# Mutating a nanobody against AbiGI

The target was the bacterial abortive infection protein AbiGI.

Target sequence: MDYKKQIEQHLENSGGIITASYCRSKKIPTVYLSRLVREGDLQRVAEGLYISEEGMYDDYYYFQYRFKKAVFSYETALHLLGATDKIPQDMDVTVYYSYKFNKAPFGVNIHYVNKEIHGLGVVEARTMFNNPVRVYSYERTLCDFIAHEDKMDREVYVKLIRSYSKYAKRDIQALYEIATRMGIDKEVKALMEVVYE

Starting nanobody, numbered sequentially like the target: QVQLVESGGGLVQAGGSLRLSCAASGFTHPPGRMYWYRQAPGKEREWVAAINIVNGSTEYADSVKGRFTISRDNAKNTVYLQMNSLKPEDTAVYYCYVFVFDGYWGQGTQVTVSA

This is the structural model for those sequences.
Amino acid sequence: MDYKKQIEQHLENSGGIITASYCRSKKIPTVYLSRLVREGDLQRVAEGLYISEEGMYDDYYYFQYRFKKAVFSYETALHLLGATDKIPQDMDVTVYYSYKFNKAPFGVNIHYVNKEIHGLGVVEARTMFNNPVRVYSYERTLCDFIAHEDKMDREVYVKLIRSYSKYAKRDIQALYEIATRMGIDKEVKALMEVVYE
Amino acid sequence: QVQLVESGGGLVQAGGSLRLSCAASGFTHPPGRMYWYRQAPGKEREWVAAINIVNGSTEYADSVKGRFTISRDNAKNTVYLQMNSLKPEDTAVYYCYVFVFDGYWGQGTQVTVSA
Repeated sequence: MDYKKQIEQHLENSGGIITASYCRSKKIPTVYLSRLVREGDLQRVAEGLYISEEGMYDDYYYFQYRFKKAVFSYETALHLLGATDKIPQDMDVTVYYSYKFNKAPFGVNIHYVNKEIHGLGVVEARTMFNNPVRVYSYERTLCDFIAHEDKMDREVYVKLIRSYSKYAKRDIQALYEIATRMGIDKEVKALMEVVYE
Repeated sequence: QVQLVESGGGLVQAGGSLRLSCAASGFTHPPGRMYWYRQAPGKEREWVAAINIVNGSTEYADSVKGRFTISRDNAKNTVYLQMNSLKPEDTAVYYCYVFVFDGYWGQGTQVTVSA
């Protein structure tokens, strides 16, 4: 399959976006991206990021392309994992304390954690355009909700745990390992016992 | 140059209806999601509704569920907010919003609901 065909095939599976980094990873010479821009088949929308004429803006992918240390968390993580059918009202992201957003966009909820916790439970998810993003696993997300200083109504926690019990990829051992690393294993156990009666 | 333009606001009595529009122009490609927010005098801007452009799914703030409906006309690159059973507490400037590397707001359209 020639390089132009490989690019076209990728665009069909990504909502019309492609990166120079993707091309390098597949050993596709990036000169083909420049040629497609000159031909009008692609538009460069950021350094190393291109969109086709029929492409759509992938808000989660674009956000993380701009803010590479931000991991999608909380309700946004559950949405991206396919664990809920709700559209989150805000984009929830987590960074470490020394990371600063001087001009974070409106509608973005920024959560801060210690740097040693920041990488805990990071997995890959796919946006609705099939583009890869970094999110917290369901297990880490439960721990984030439970550990949060601003407590939610109890029925929200019950719904979260009940939905988790139906999640086919759930890993109870990983849940407690993450909870222990975050210092909340007792709180997690208590909520699990209440939900299961 | 990217632009979001709201229209359809006005003065209406409680129990009445209005339909807001948000026309998007200058975007070379459609956004994957579009939002409505509102801001009452002296209050923070708050989320009202969202629509996923690809699969059509919607979500609403609890305060407007069952009364407001968000929809889209893809051919016109326009999003609508049908507001029924309006209450005085719905009085606000209504904004549409999209995110593409950064957030883009419209200028807002005033909705005033009299008792």

All structures and mutational effects described here came from computation, and none was measured in the laboratory.

## CDR3 and the neighboring loops

In round 1, F99P/F101Y was predicted to stabilize the complex greatly. In CDR3, Phe99 had packed against target Asp59, Phe63 and Pro105, whereas proline kept only Asp59. Phe101 had lain against target Val45, Ala46, Leu49 and Tyr62, with a backbone hydrogen bond to Arg66; tyrosine packed on target Tyr57 instead. Proline may have stiffened the loop into a favorable shape, but neither mutation was tested alone. This variant became the parent sequence.

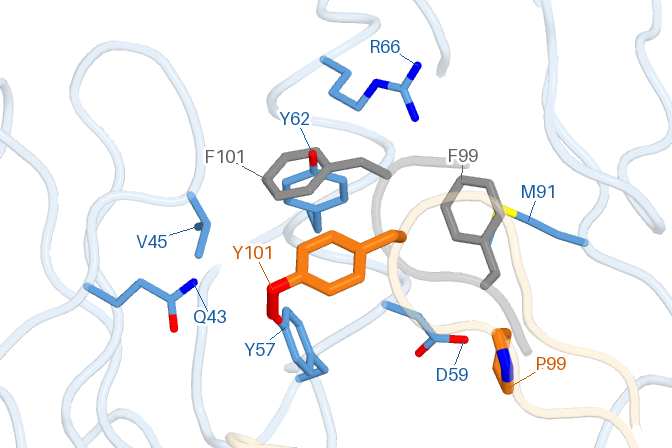
F101Y and F99P near target Tyr57, Asp59 and Tyr62, with old side chains gray, new ones orange and target residues blue. The close-ups each come from a single predicted structure, whose polar contacts are dashed; the text goes by what most predictions agree on, which may be fewer bonds.

Round 2 introduced Y35I/A50V/Y101V, which ranked worse than the parent sequence. Ile35 in CDR1 lost tyrosine's faint contact with target Pro88 and Gln89, while Val50 in CDR2 met target Ile87 as alanine had. Val101 regained the backbone hydrogen bond to target Arg66 but gave up Tyr57, so lost aromatic packing may have contributed.

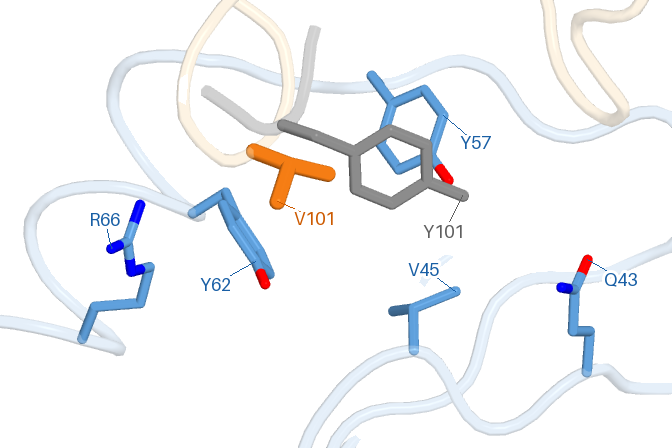
Y101V beside target Tyr57, Tyr62 and Arg66.

G32S, in round 3, left predicted affinity essentially unchanged. The CDR1 glycine had only grazed the target, while serine hydrogen-bonded to target Asp59 and packed on Phe129. Burying a hydroxyl costs hydration, which may have offset these contacts. The parent sequence was retained.

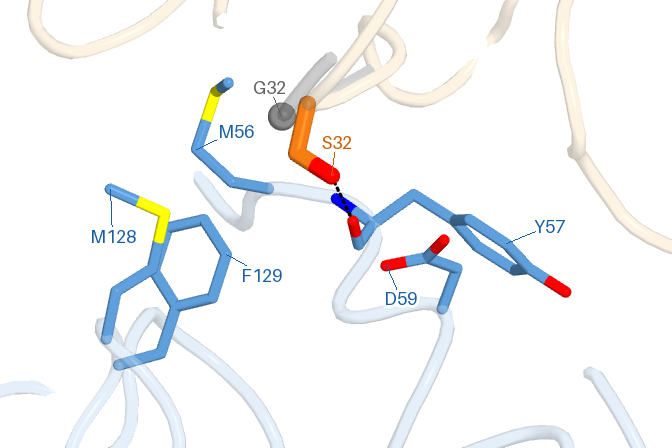
G32S among target Met56, Tyr57, Asp59 and Phe129.

## The interface around target Arg66 and Lys86

With D102E in round 4, predicted affinity fell sharply. Asp102 in CDR3 had formed a salt bridge with target Arg66, and the glutamate variant could not be placed reliably on the target. Since the charge was preserved and the side chain grew by just one methylene group, geometry probably mattered as well as charge.

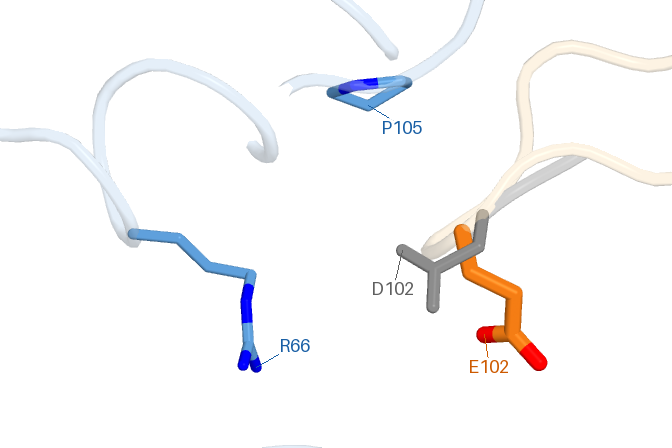
D102E with target Arg66 and Pro105.

Round 5 tested E59Q/V100F, which was predicted to impair binding severely. Glu59 in CDR2 had rested against target Lys86 and Ile87, and Val100 in CDR3 against target Tyr57. No dependable binding arrangement emerged. Removing a negative charge near lysine or crowding Tyr57 with a ring could each have been responsible.

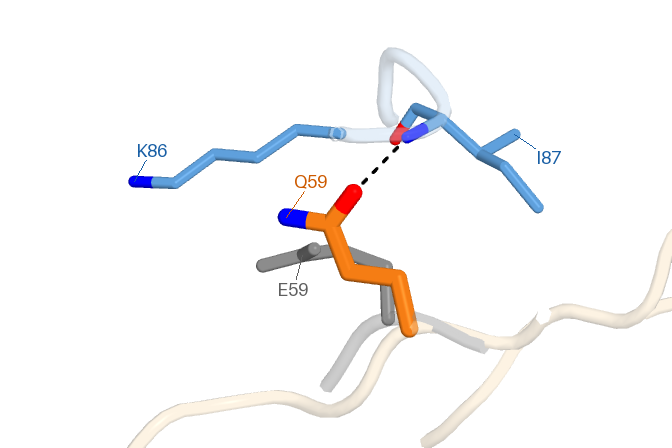
E59Q next to target Lys86 and Ile87.

## Loop contacts around target Met56 and Tyr57

T28I/P30Y/Y101S ranked far worse in round 6. In CDR1, Thr28 had brushed target Gln43 and Glu53, while Pro30 had packed on target Met56 and made a backbone-to-backbone hydrogen bond with Tyr57. The variant's position was uncertain, but serine at 101 presumably could not replace an aromatic ring against target Tyr57.

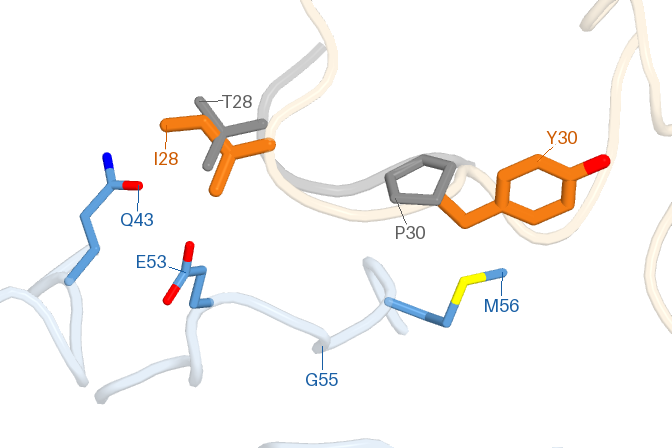
P30Y and T28I, laid onto the earlier design's pose, near target Gln43, Glu53, Gly55 and Met56.

In round 7, V54K/E59V/Y101W was expected to reduce affinity greatly. It put a charge where CDR2 Val54 had touched target Phe129, removed the acid near target Lys86, and enlarged the ring against target Tyr57. Without a trustworthy model of the complex, these possible costs could not be separated.

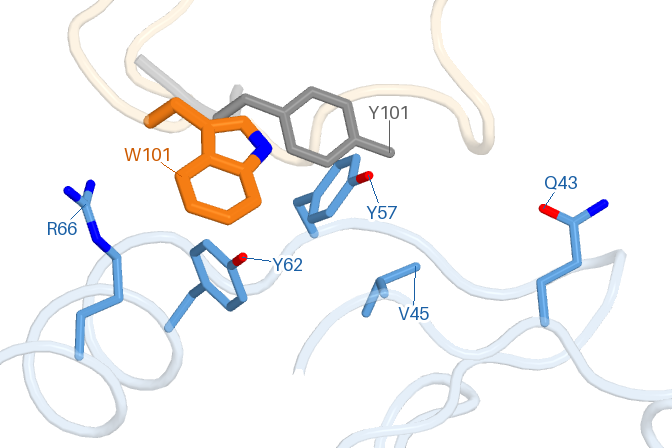
Y101W with target Val45, Tyr57, Tyr62 and Arg66.

## Charged positions and their neighbors

Y35L/S57E/D102M, tried in round 8, was predicted to destabilize the complex severely. Binder Tyr35 and CDR2 Ser57 had made only glancing contacts, the latter with target Ile87. The variant found no convincing placement. Methionine cannot form a salt bridge with target Arg66, making position 102 a likely contributor.

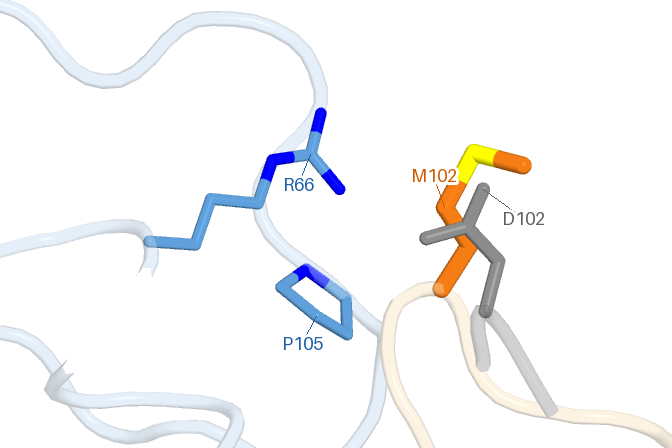
D102M near target Arg66 and Pro105.

Round 9 combined P30R/G32S/P99F and ranked far worse. Arg30 kept proline's packing on target Met56 but lost the backbone bond to Tyr57. Ser32 bonded to the backbone of target Tyr57 and touched Phe129. Restored Phe99 reached target Phe63 and Pro105 again, while binder Tyr101 lost its packing on target Tyr57. This suggested that proline helped position CDR3, although the reversion was not isolated.

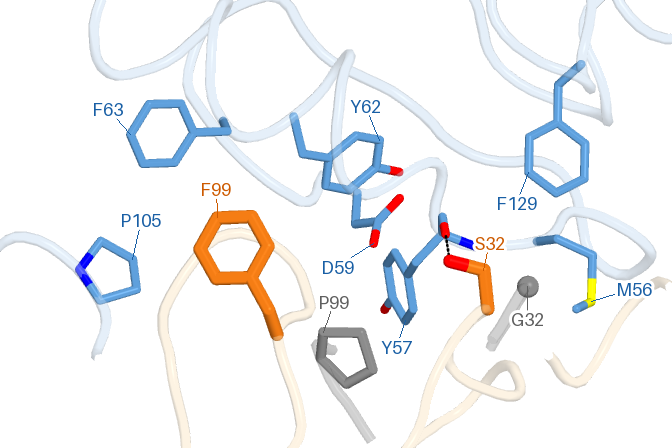
G32S and P99F with target Tyr57, Phe63, Pro105 and Phe129.

Predicted affinity fell with Y35N/E59N/D102R in round 10. Asn35 made no lasting contact, whereas Asn59 stayed against target Lys86 and Ile87 and added a hydrogen bond to the Ile87 backbone. Arg102 lost the salt bridge to target Arg66, as expected for like charges, and binder Tyr101 lost its packing on target Tyr57. These losses probably outweighed the new hydrogen bonds.

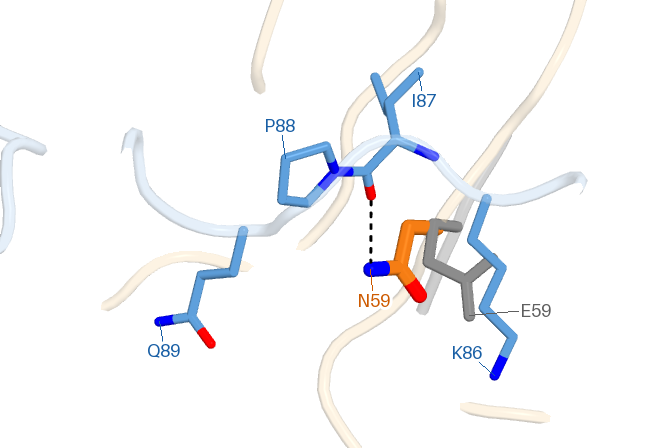
E59N alongside target Lys86, Ile87, Pro88 and Gln89.

## CDR1 and CDR2

In round 11, R33K/V54T/S57A was predicted to impair binding greatly, and no reliable complex was obtained. Arg33 in CDR1 had formed a salt bridge with target Asp59 and packed on Tyr60. Lysine kept the charge but lacked arginine's flat guanidinium group, threonine brought polarity toward target Phe129, and alanine removed a hydroxyl near target Ile87. Any of these could have mattered.

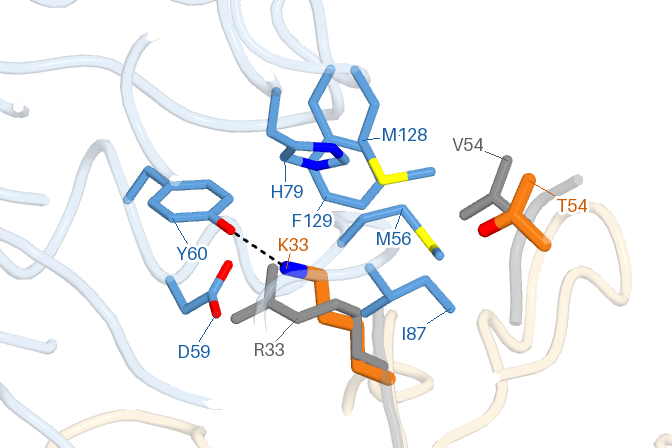
R33K and V54T near target Asp59, Tyr60 and Phe129.

H29I/Y35K was expected to reduce affinity sharply in round 12. His29 in CDR1 had packed against target Gln43, Ile51 and Gly55 and hydrogen-bonded to the backbone of Ser52. Isoleucine's side chain could not supply that bond, and Lys35 added a charge near the interface. The variant's placement was too uncertain to distinguish their effects.

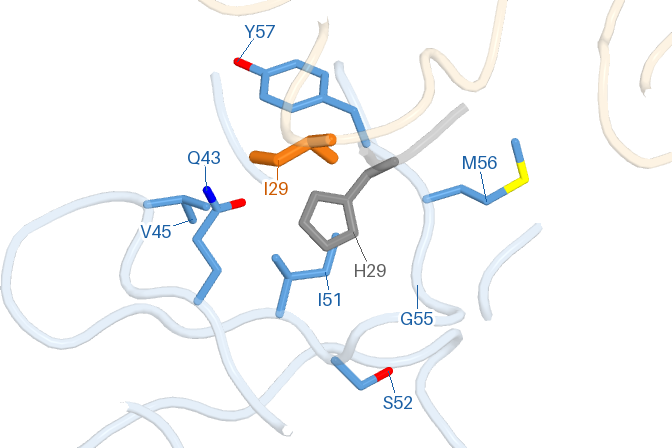
H29I among target Gln43, Ile51, Ser52 and Gly55.

Round 13, with Y35N/S57Y, ranked far worse and gave no credible bound structure. Both original residues had only skimmed the target, so lost contacts explained little. A bulky tyrosine may have fitted poorly beside target Ile87.

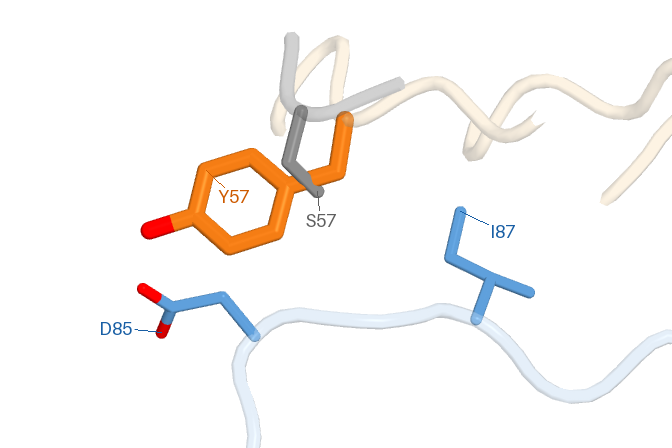
S57Y beside target Asp85 and Ile87.

For P30R/G32S/N52I in round 14, predicted affinity rose. Arg30 preserved the packing on target Met56 and the backbone bond to Tyr57, and added hydrogen bonds to the backbones of target Glu54 and Gly55. Ser32 again engaged target Tyr57 and Phe129. In CDR2, Ile52 packed against target Ile87 and Met128, hydrophobic residues that asparagine had scarcely reached. Round 9 had shared both CDR1 mutations, so the contrast pointed to keeping Pro99, adding Ile52, or both. This variant became the parent sequence.

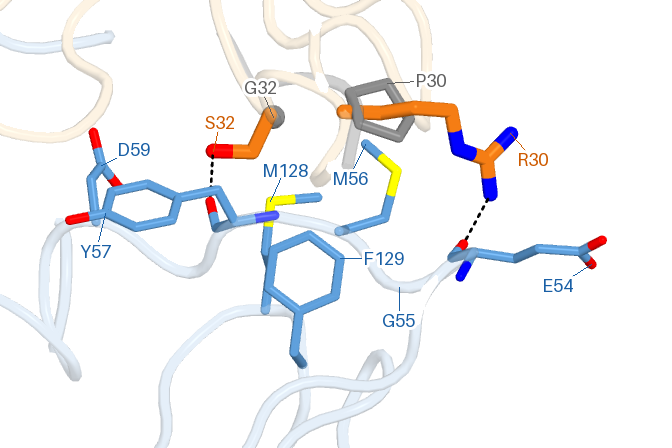
P30R and G32S with target Glu54, Gly55, Met56, Tyr57 and Phe129.

## The surface around target Ile87 and Gln89

R33W/S57V, in round 15, was predicted to destabilize the complex relative to the new parent sequence. Trp33 kept the packing on target Tyr60 and reached Ile87 and Met128, while Val57 met target Ile87 more fully than serine had. However, the salt bridge to target Asp59 disappeared, and the added hydrophobic contact apparently did not compensate.

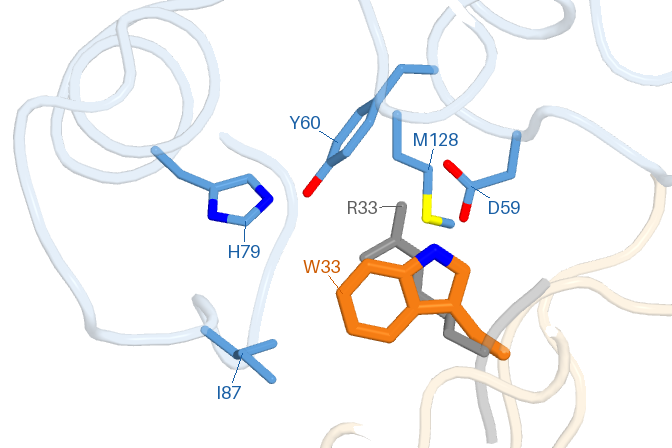
R33W among target Asp59, Tyr60, Ile87 and Met128.

In round 16, Y35H was expected to enhance affinity. Tyrosine had grazed target Pro88 and Gln89, and histidine grazed only Gln89. Elsewhere, binder His29 exchanged target Gln43 for Val45 and Tyr57. The smaller ring may have let the nanobody settle differently, but its own contacts did not explain the gain. The mutation was carried forward.

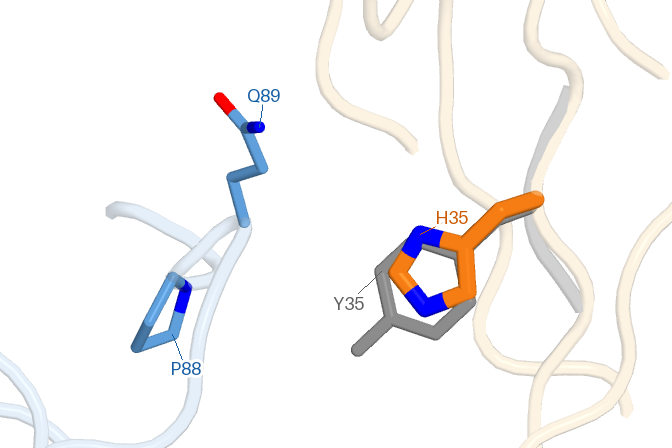
Y35H near target Pro88 and Gln89.

## What the AbiGI surface favors

The best design carried P30R/G32S/Y35H/N52I/F99P/F101Y and ranked far better than the starting nanobody, with a confidently predicted interface.

Final sequence: QVQLVESGGGLVQAGGSLRLSCAASGFTHRPSRMHWYRQAPGKEREWVAAIIIVNGSTEYADSVKGRFTISRDNAKNTVYLQMNSLKPEDTAVYYCYVPVYDGYWGQGTQVTVSA

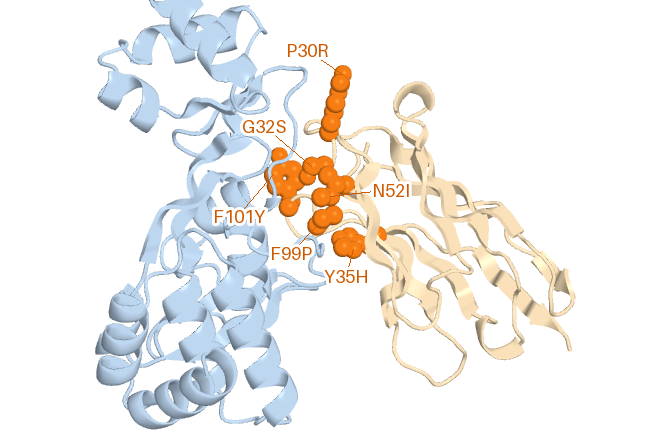
The whole final complex, with the target pale blue, the binder pale orange and side chains differing from the start shown as orange spheres.

The predictions favored a binder organized around target Tyr57, with His29, Val100 and Tyr101 packed against it and Arg30 and Ser32 hydrogen-bonded to its backbone. Proline at binder position 99 was present in every improved design and may have shaped CDR3. Two salt bridges persisted, from binder Arg33 to target Asp59 and from binder Asp102 to target Arg66.

Hydrophobic side chains at binder positions 52 and 54 suited target Ile87, Met128 and Phe129, and binder Glu59 also lay against Ile87. Binder Tyr37, Tyr97 and Trp105 packed on target Phe106, and binder Trp47 on target Gln89, though none of these was varied. At binder position 35, histidine was preferred to tyrosine.

The predictions argued most directly against changing binder Asp102, even to glutamate. Replacing binder His29, Arg33, Pro99 or Tyr101 also fared poorly, though only in combination with other mutations. Extra contacts alone were a weak guide, particularly when a salt bridge was lost to make them.